Client: What surface does this nanobody cover on EspL, the ESX-1 secretion-associated protein of Mycobacterium tuberculosis?

The target sequence: MSMDELDPHVARALTLAARFQSALDGTLNQMNNGSFRATDEAETVEVTINGHQWLTGLRIEDGLLKKLGAEAVAQRVNEALHNAQAAASAYNDAAGEQLTAALSAMSRAMNEGMA

The starting nanobody: QVQLVETGGGLVQPGGSLRLSCTASGFTISNKIMTWYRQAPGKQRELVAVILSKPGIKNYTDSVRGRFTISRDNTKNMVYLQMNSLKPEDTAVYYCNVLGSGSWGQGTQVTVSS

A model of the two together, with the target as the first chain:
């Protein structure tokens, strides 16, 4: 809909809604197609997960199993995975905060336009 | 008083590099999740990068992955954004922030233009 005949406040609201929808679509695409990498604290294990938090890569430093044994390495794999999940969650939370802020700005603009 | 001050912006040609710094005062960043955002004229502020309290855990929006690097120095209470292979579409005001915080600094302007 592109009509110069619309009330200016309605036209502005439709423009802001379109911008919000576009931002939402872009954010969802990043979540669905993004990847997140993290390591344990010692950087001996690296995990890659996708936007659905599925494991898509695992790398263990050469010789680490011989040096530390299976239980210690498993703990480092779990640490790396938890860190990757935390990074993904933090990214999604920050993106959600931006979408919420955009919605609030749109709502305030509509209300101030009526005042 | 809690403040985040962004510095290091400027005018640069396409393909160039800039390093942004974020200095925190009034609080310690060591247990905080730190972020960089940017806002181009007429656009919504967008997330660029995030770094968790463990400095090896970080992520980026797709448009900057491979070109930008977020880092932190907890002893200096600072966060950085190294920006390489800059493009005109990277032109924006860049802000650092603490995840979950509603406080924004002045930001630092980055302009990529021939």
């Amino acid at each position: 809909m592109s009509m110069d005949e619309l009330d200016p406040h309605v036209a502005r609201a439709l423009t802001l809604a379109a911008r919000f929808q576009s931002a939402l679509d872009g954010t969802l695409n990043q979540m669905n197609n993004g990847s997140f990498r993290a390591t344990d604290e010692a950087e001996t294990v690296e995990v890659t997960i996708n936007g659905h938090q599925w494991l898509t890569g695992l790398r263990i430093e050469d010789g680490l199993l011989k040096k530390l044994g299976a239980e210690a390495v498993a703990q480092r794999v779990n640490e790396a995975l938890h860190n990757a999940q935390a990074a993904a969650s933090a990214y999604n939370d920050a993106a959600g905060e931006q979408l919420t802020a955009a919605l609030s700005a749109m709502s305030r603009a509509m209300n101030e336009g009526m005042a | 008083q809690v403040q985040l001050v962004e510095t290091g912006g400027g005018l640069v040609q396409p393909g160039g590099s800039l390093r942004l710094s974020c200095t925190a005062s009034g609080f310690t960043i060591s247990n905080k999740i730190m972020t960089w955002y940017r806002q181009a004229p007429g656009k919504q502020r967008e997330l660029v990068a995030v770094i968790l309290s463990k400095p090896g855990i970080k992520n980026y929006t797709d448009s900057v992955r491979g070109r930008f690097t977020i880092s932190r120095d907890n002893t200096k209470n600072m966060v950085y954004l190294q920006m390489n292979s800059l493009k005109p579409e990277d032109t924006a005001v860049y802000y650092c922030n603490v995840l979950g915080s509603g406080s924004w600094g002045q930001g630092t302007q980055v302009t990529v233009s021939s």

Consultant: The modelled site is an alanine-rich helical face with a neighbouring strand and loops. All structures and shifts in binding here come from computation, not measurement. Numbering runs sequentially along each chain, without an antibody scheme. Each design is built on and compared with the best so far, called the reference.

Client: N59I changes the binder's Asn59 in CDR2, whose contacts are unknown because the starting nanobody has no reliable placement. Does predicted binding drop?

Consultant: Yes, it drops. This variant cannot be placed reliably either, so contacts offer no explanation. The start remains the reference.

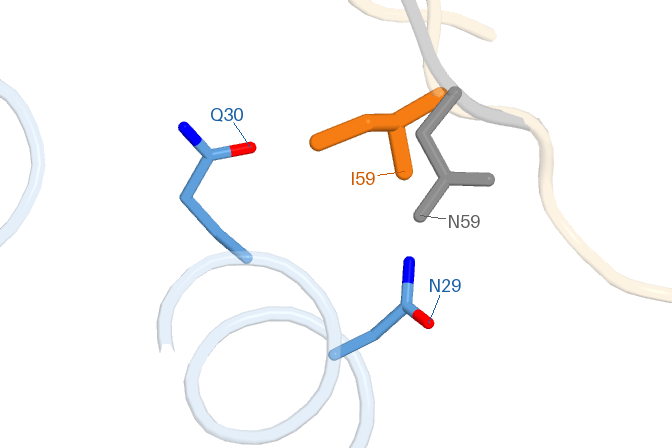
N59I near target Asn29 and Gln30, with the old binder laid onto the new pose, the old side chain gray, the new one orange and target residues blue. In every panel, a dashed line is a polar contact in that particular model; only those that persist from model to model count as bonds in the text.

Client: V50P+L99W alters Val50 in CDR2 and Leu99 in CDR3, neither with known partners yet. How does predicted affinity change?

Consultant: It falls, and the pair is set aside. The docking is still uncertain, and the two mutations' effects cannot be separated.

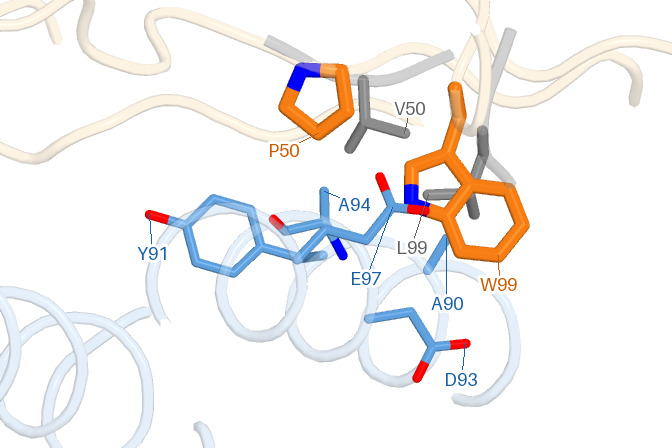
V50P+L99W with target Ala90, Tyr91, Asp93, Ala94 and Glu97.

Client: N59Q lengthens the unplaced Asn59 by one methylene. Does it retain, exceed or fall short of the reference's predicted binding?

Consultant: It exceeds it by far and becomes the reference. The nanobody now has a well-defined position, with its Gln59 against target Phe36 and Tyr91 and hydrogen bonded to the backbone of target Ser35. The extra length probably lets the amide reach that backbone while the side chain lies along the rings.

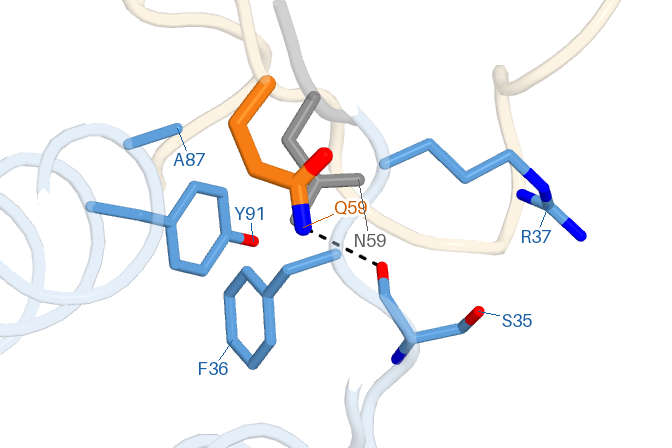
N59Q with target Ser35, Phe36, Arg37 and Tyr91.

Client: The binder's Leu99 now rests on target Ala90, Asp93 and Ala94, and its Gly100 backbone hydrogen bonds to target Glu97. Does L99V+G100A reduce predicted binding?

Consultant: Yes, sharply, and the placement becomes unreliable. Valine may be too short to reach the helix, or alanine may disturb the loop, but neither can be blamed alone.

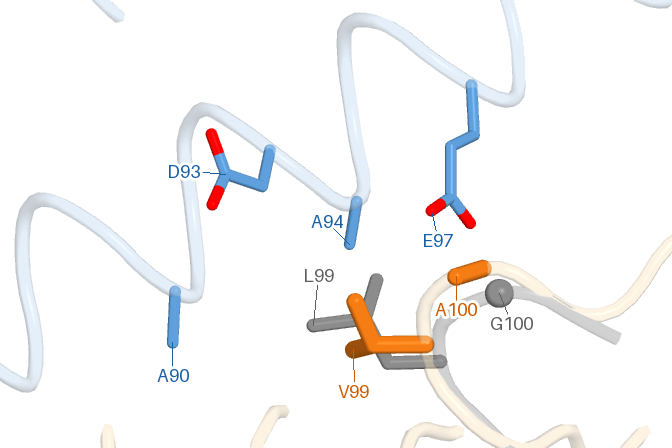
L99V+G100A with target Ala90, Asp93, Ala94 and Glu97.

Client: Judge L99N, which changes only that leucine lying on target Ala90, Asp93 and Ala94. Does modelled binding drop?

Consultant: Yes, it drops steeply, with no dependable docking. The target's alanine methyl groups likely need a nonpolar partner, which a small polar amide cannot supply. Leu99 stays.

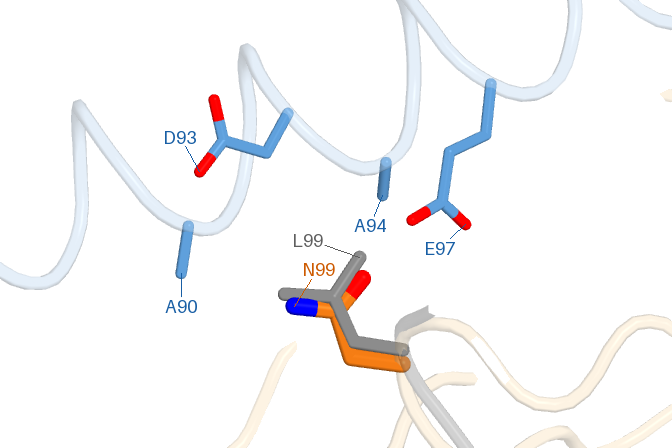
L99N with target Ala90, Asp93, Ala94 and Glu97.

Client: In CDR2, Ile57 touches target Asn83 and Ala87. Describe the change in predicted affinity from I57P.

Consultant: It falls a long way, and no clear binding arrangement remains. Proline has less reach and restricts the backbone, so it may both lose the helix contact and bend the loop.

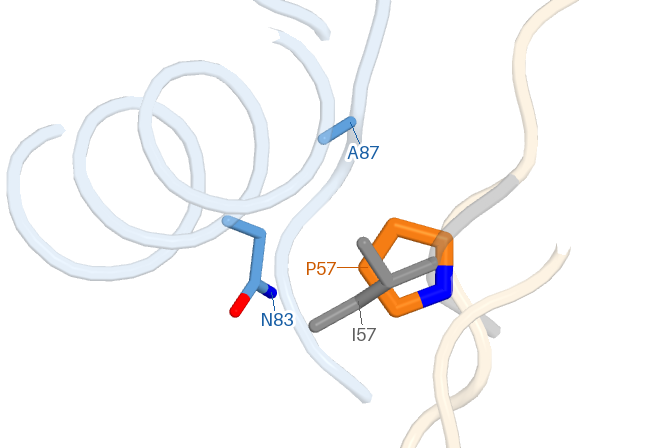
I57P with target Asn83 and Ala87.

Client: Leu52, also in CDR2, covers target Ala86, Ala87 and Ala90. How does L52I compare with the reference in predicted binding?

Consultant: It falls far short, without a trustworthy placement. Isoleucine is as large and nonpolar as leucine but branches closer to the backbone, which suggests that shape matters against this alanine patch.

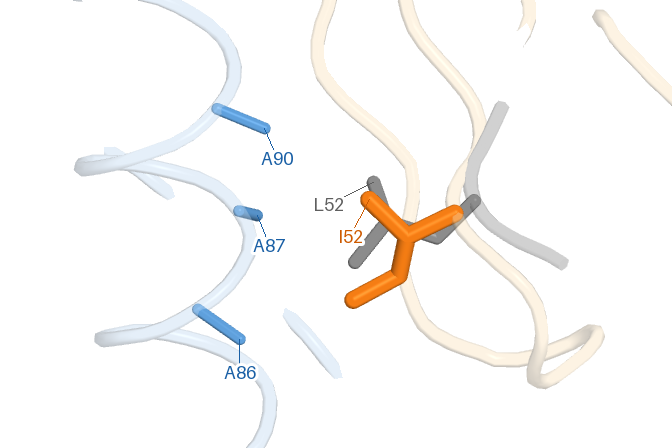
L52I with target Ala86, Ala87 and Ala90.

Client: Does L52P, replacing the same leucine over those alanines, reduce computed binding?

Consultant: Yes, greatly, and the model cannot settle on a complex. Proline probably fails to cover the patch and may distort CDR2 as well. The reference still carries only N59Q.

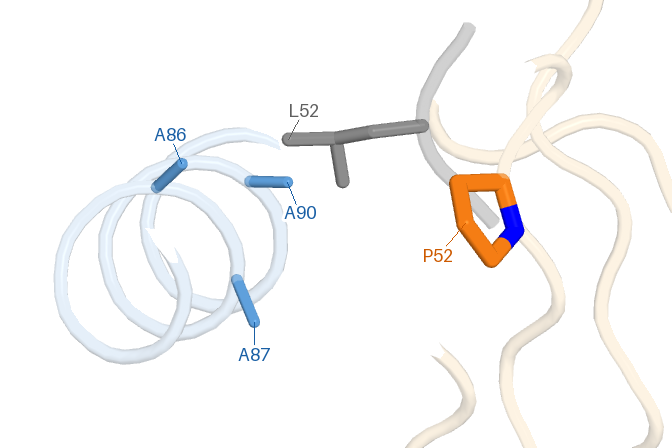
L52P with target Ala86, Ala87 and Ala90.

Client: Gly56 in CDR2 has no consistent contact with the target. With G56F, does predicted binding drop?

Consultant: No, it climbs, and G56F joins N59Q in the reference. The binder's Phe56 lies against target Thr39, Asp40 and Glu41, where the strand runs into a loop. Even polar and acidic residues offer backbone and side-chain carbons to rest on, so the ring likely adds contact where glycine offers none.

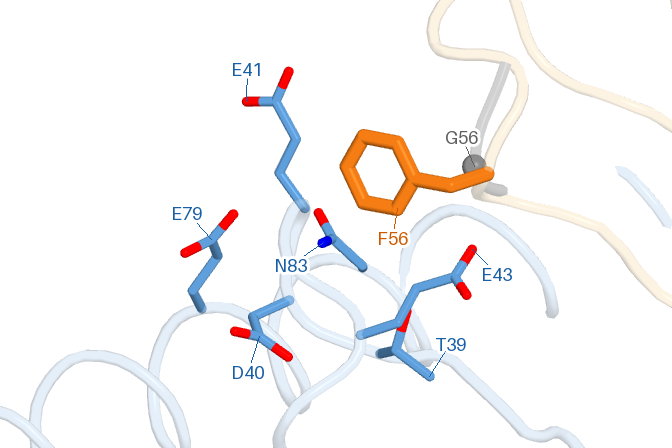
G56F with target Thr39, Asp40, Glu41 and nearby residues.

Client: I57Q puts an amide where the binder's Ile57 meets target Asn83 and Ala87. What happens to predicted affinity?

Consultant: It falls heavily. Gln57 still touches Asn83 and even hydrogen bonds to it, but leaves Ala87. Binder Gln44 also loses target Ala102, and binder Phe56 loses target Asp40. The new bond apparently cannot repay the lost nonpolar fit.

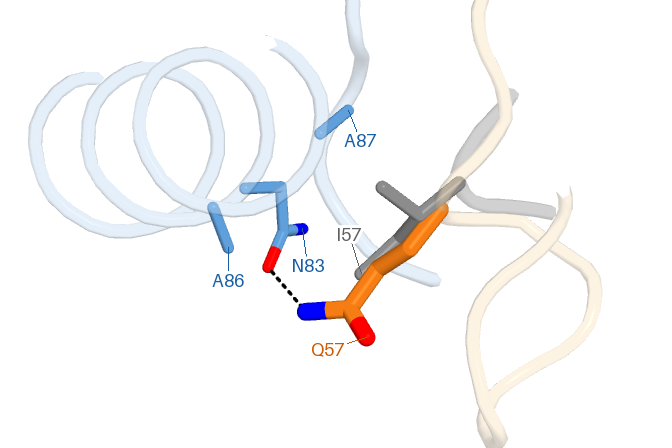
I57Q with target Asn83, Ala86 and Ala87.

Client: In this reference, the binder's Gln59 contacts target Phe36 and Tyr91, and its hydrogen bond goes to the backbone of target Arg37. Does Q59I retain, exceed or fall short of that design's predicted binding?

Consultant: It falls far short, and the docking becomes uncertain. Isoleucine is shorter and has no polar tip, and either difference could matter.

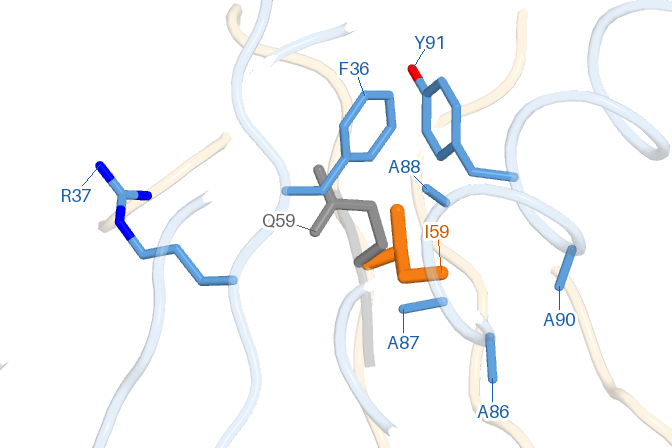
Q59I laid onto the earlier design's pose, with target Phe36, Arg37, Ala87 and Tyr91.

Client: The binder's Val50 sits against target Tyr91. Does V50Y reduce expected binding?

Consultant: Yes, severely, leaving no reliable complex to inspect. One plausible reading is that tyrosine is too bulky for the space between the nanobody and the helix. Val50 stays.

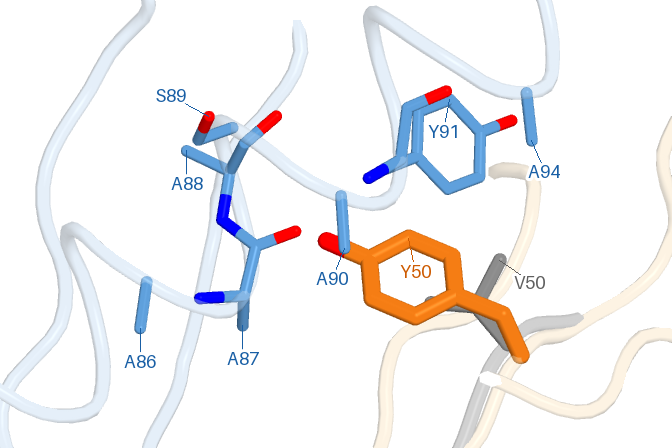
V50Y laid onto the earlier design's pose, with target Ala87, Ala90, Tyr91 and Ala94.

Client: Judge I57Y, which puts a ring in place of the isoleucine on target Asn83 and Ala87. Does predicted binding drop?

Consultant: Yes, by a wide margin, and the placement is unresolved. Taken with proline and glutamine, this suggests that the spot suits a compact nonpolar side chain on an undistorted backbone.

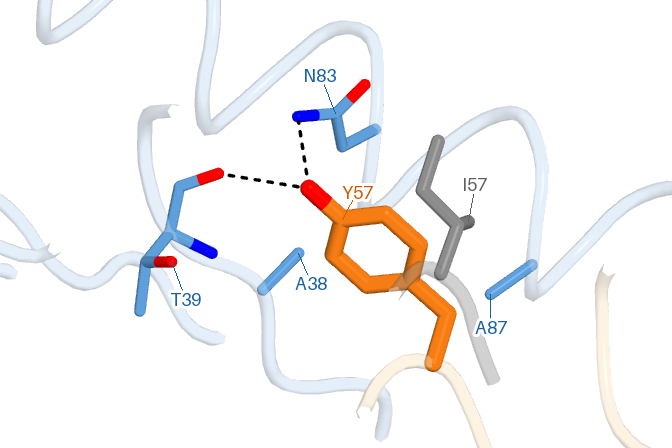
I57Y with target Ala38, Thr39, Asn83 and Ala87.

Client: Q59F replaces the glutamine that touches target Phe36 and Tyr91 and bonds to the Arg37 backbone. How does predicted affinity respond?

Consultant: It falls sharply, with no convincing docking. Aromatic neighbours are evidently not enough to favor phenylalanine, perhaps because its rigid ring has no hydrogen-bonding end.

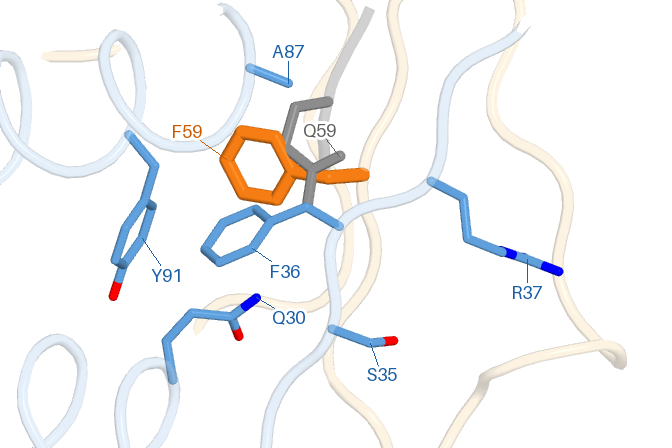
Q59F with target Gln30, Ser35, Phe36, Arg37 and Tyr91.

Client: Q59L puts a side chain nearer glutamine's size beside the same target residues. Does it match the reference's modelled binding?

Consultant: No, it falls far short, and again the nanobody has no clear position. Similar bulk without a polar group seems insufficient, so Gln59 stays.

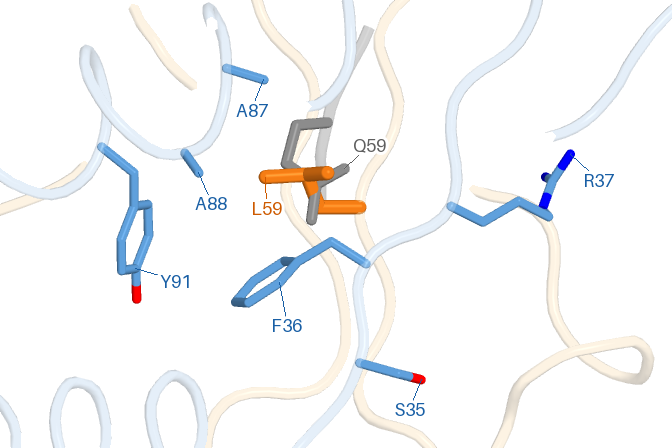
Q59L with target Ser35, Phe36, Arg37 and Tyr91.

Client: Pro55 in CDR2 has no lasting target contact, while the Gly100 backbone in CDR3 bonds to target Glu97. Does P55D+G100P reduce predicted binding?

Consultant: No, it increases it, and both mutations enter the reference. Asp55 has no regular partner either, and Pro100 only grazes Glu97, but the binder's Ser101 now hydrogen bonds to Glu97 through both backbone and side chain. Meanwhile binder Tyr37 loses its bond to the backbone of target Ala94, and binder Leu52 leaves target Ala90. Proline may hold CDR3 in a shape that presents Ser101, though neither mutation can be credited separately.

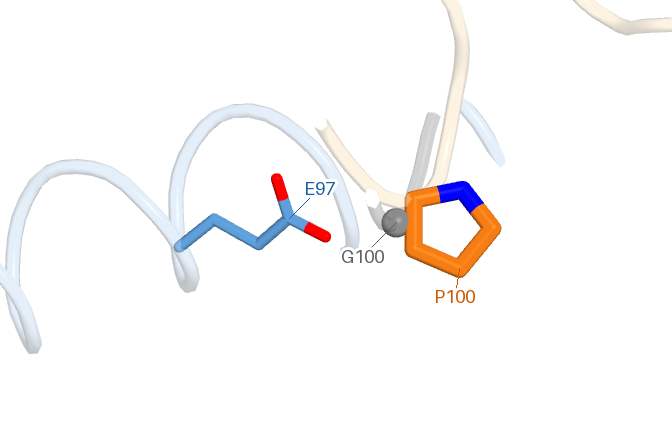
G100P with target Glu97.

Client: The binder's Phe56 now touches target Asp40 and Glu41, and its Gln59 touches target Phe36 and Tyr91. With F56L+Q59Y, does computed binding drop?

Consultant: Yes, it drops, so the pair is not kept, although the complex stays defined. Leu56 reaches only Glu41. Tyr59 keeps both aromatic neighbours and adds contact and a hydrogen bond with target Gln30.

Elsewhere, the binder's Gly42 backbone bonds to target Arg19, its Lys54 forms a salt bridge with target Glu79, and its Leu52 regains target Ala90. However, binder Ile33 leaves Ala90, and binder Thr61 loses its bond to target Tyr91. Tyrosine's polar tip may help preserve the docking, but these mixed changes do not reveal which mutation causes the decline.

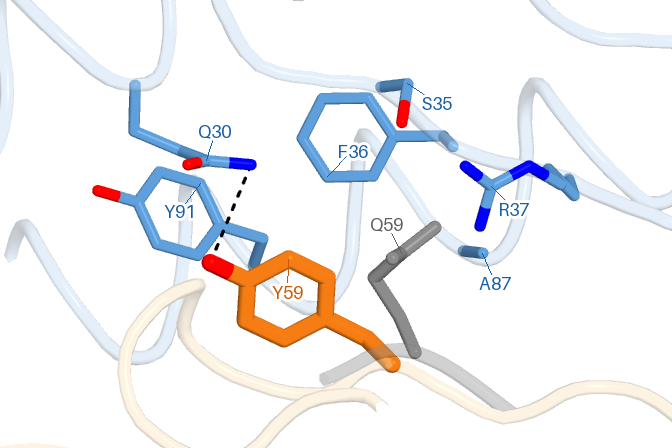
Q59Y with target Gln30, Phe36 and Tyr91.

Client: L52A trims the binder's Leu52, which rests on target Ala86 and Ala87. Describe the change in predicted affinity.

Consultant: It falls. Ala52 makes no sustained contact, and the interface shifts. Binder Val50 and Ile57 pick up target Ala90 and Ala86 respectively, and the binder's Gly42 backbone bonds to target Arg19. But binder Gln44 and Arg45 lose their hydrogen bonds to target Gln98, and binder Phe56 leaves target Asp40. Alanine is probably too small to cover the patch, so Leu52 stays.

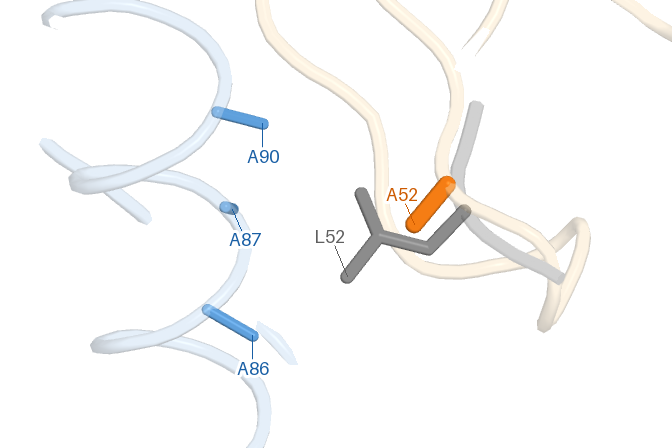
L52A with target Ala86, Ala87 and Ala90.

Client: Which design comes out best overall?

Consultant: The one carrying P55D+G56F+N59Q+G100P. It is predicted to bind far better than the start, with a confidently modelled interface.

Its sequence: QVQLVETGGGLVQPGGSLRLSCTASGFTISNKIMTWYRQAPGKQRELVAVILSKDFIKQYTDSVRGRFTISRDNTKNMVYLQMNSLKPEDTAVYYCNVLPSGSWGQGTQVTVSS

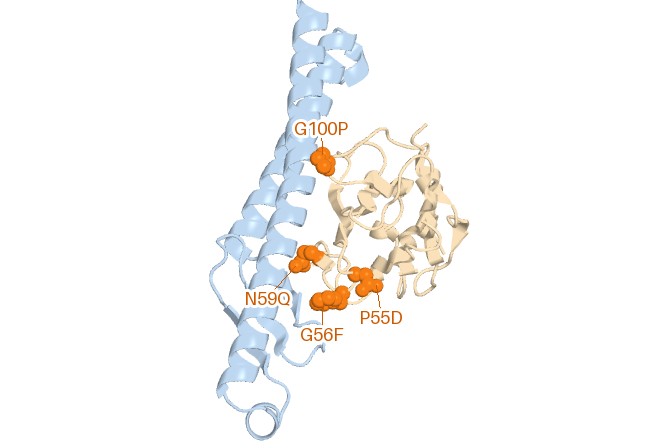
The whole final complex, with the target pale blue, the binder pale orange and side chains that differ from the start as orange spheres.

Client: So what does this target want from a binder?

Consultant: The predictions favor closely fitted nonpolar side chains along the target helix from Asn83 to Ala94. The binder supplies Val50, Leu52, Ile57 and Leu99, supported by the unvaried Ile33 and Leu47. At binder position 59, beside target Phe36 and Tyr91, they favor glutamine, apparently for its reach and polar end, although its hydrogen bond does not persist in the final model. At position 56 they favor phenylalanine against target Asp40 and Glu41.

Hydrogen bonds surround this core, from binder Ser101 to target Glu97, Gln44 and Arg45 to target Gln98, Thr61 to target Tyr91, and Arg65 to the backbone of target Ser35. The binder's Asp55 and Pro100 are supported only as a pair.

The predictions argue against amides at binder positions 57 and 99, tyrosine at 50 or 57, purely nonpolar side chains at 59, proline at 52 or 57, and a shorter or differently branched residue at 52. On this surface they favor keeping the nonpolar fit over trading it for an extra hydrogen bond.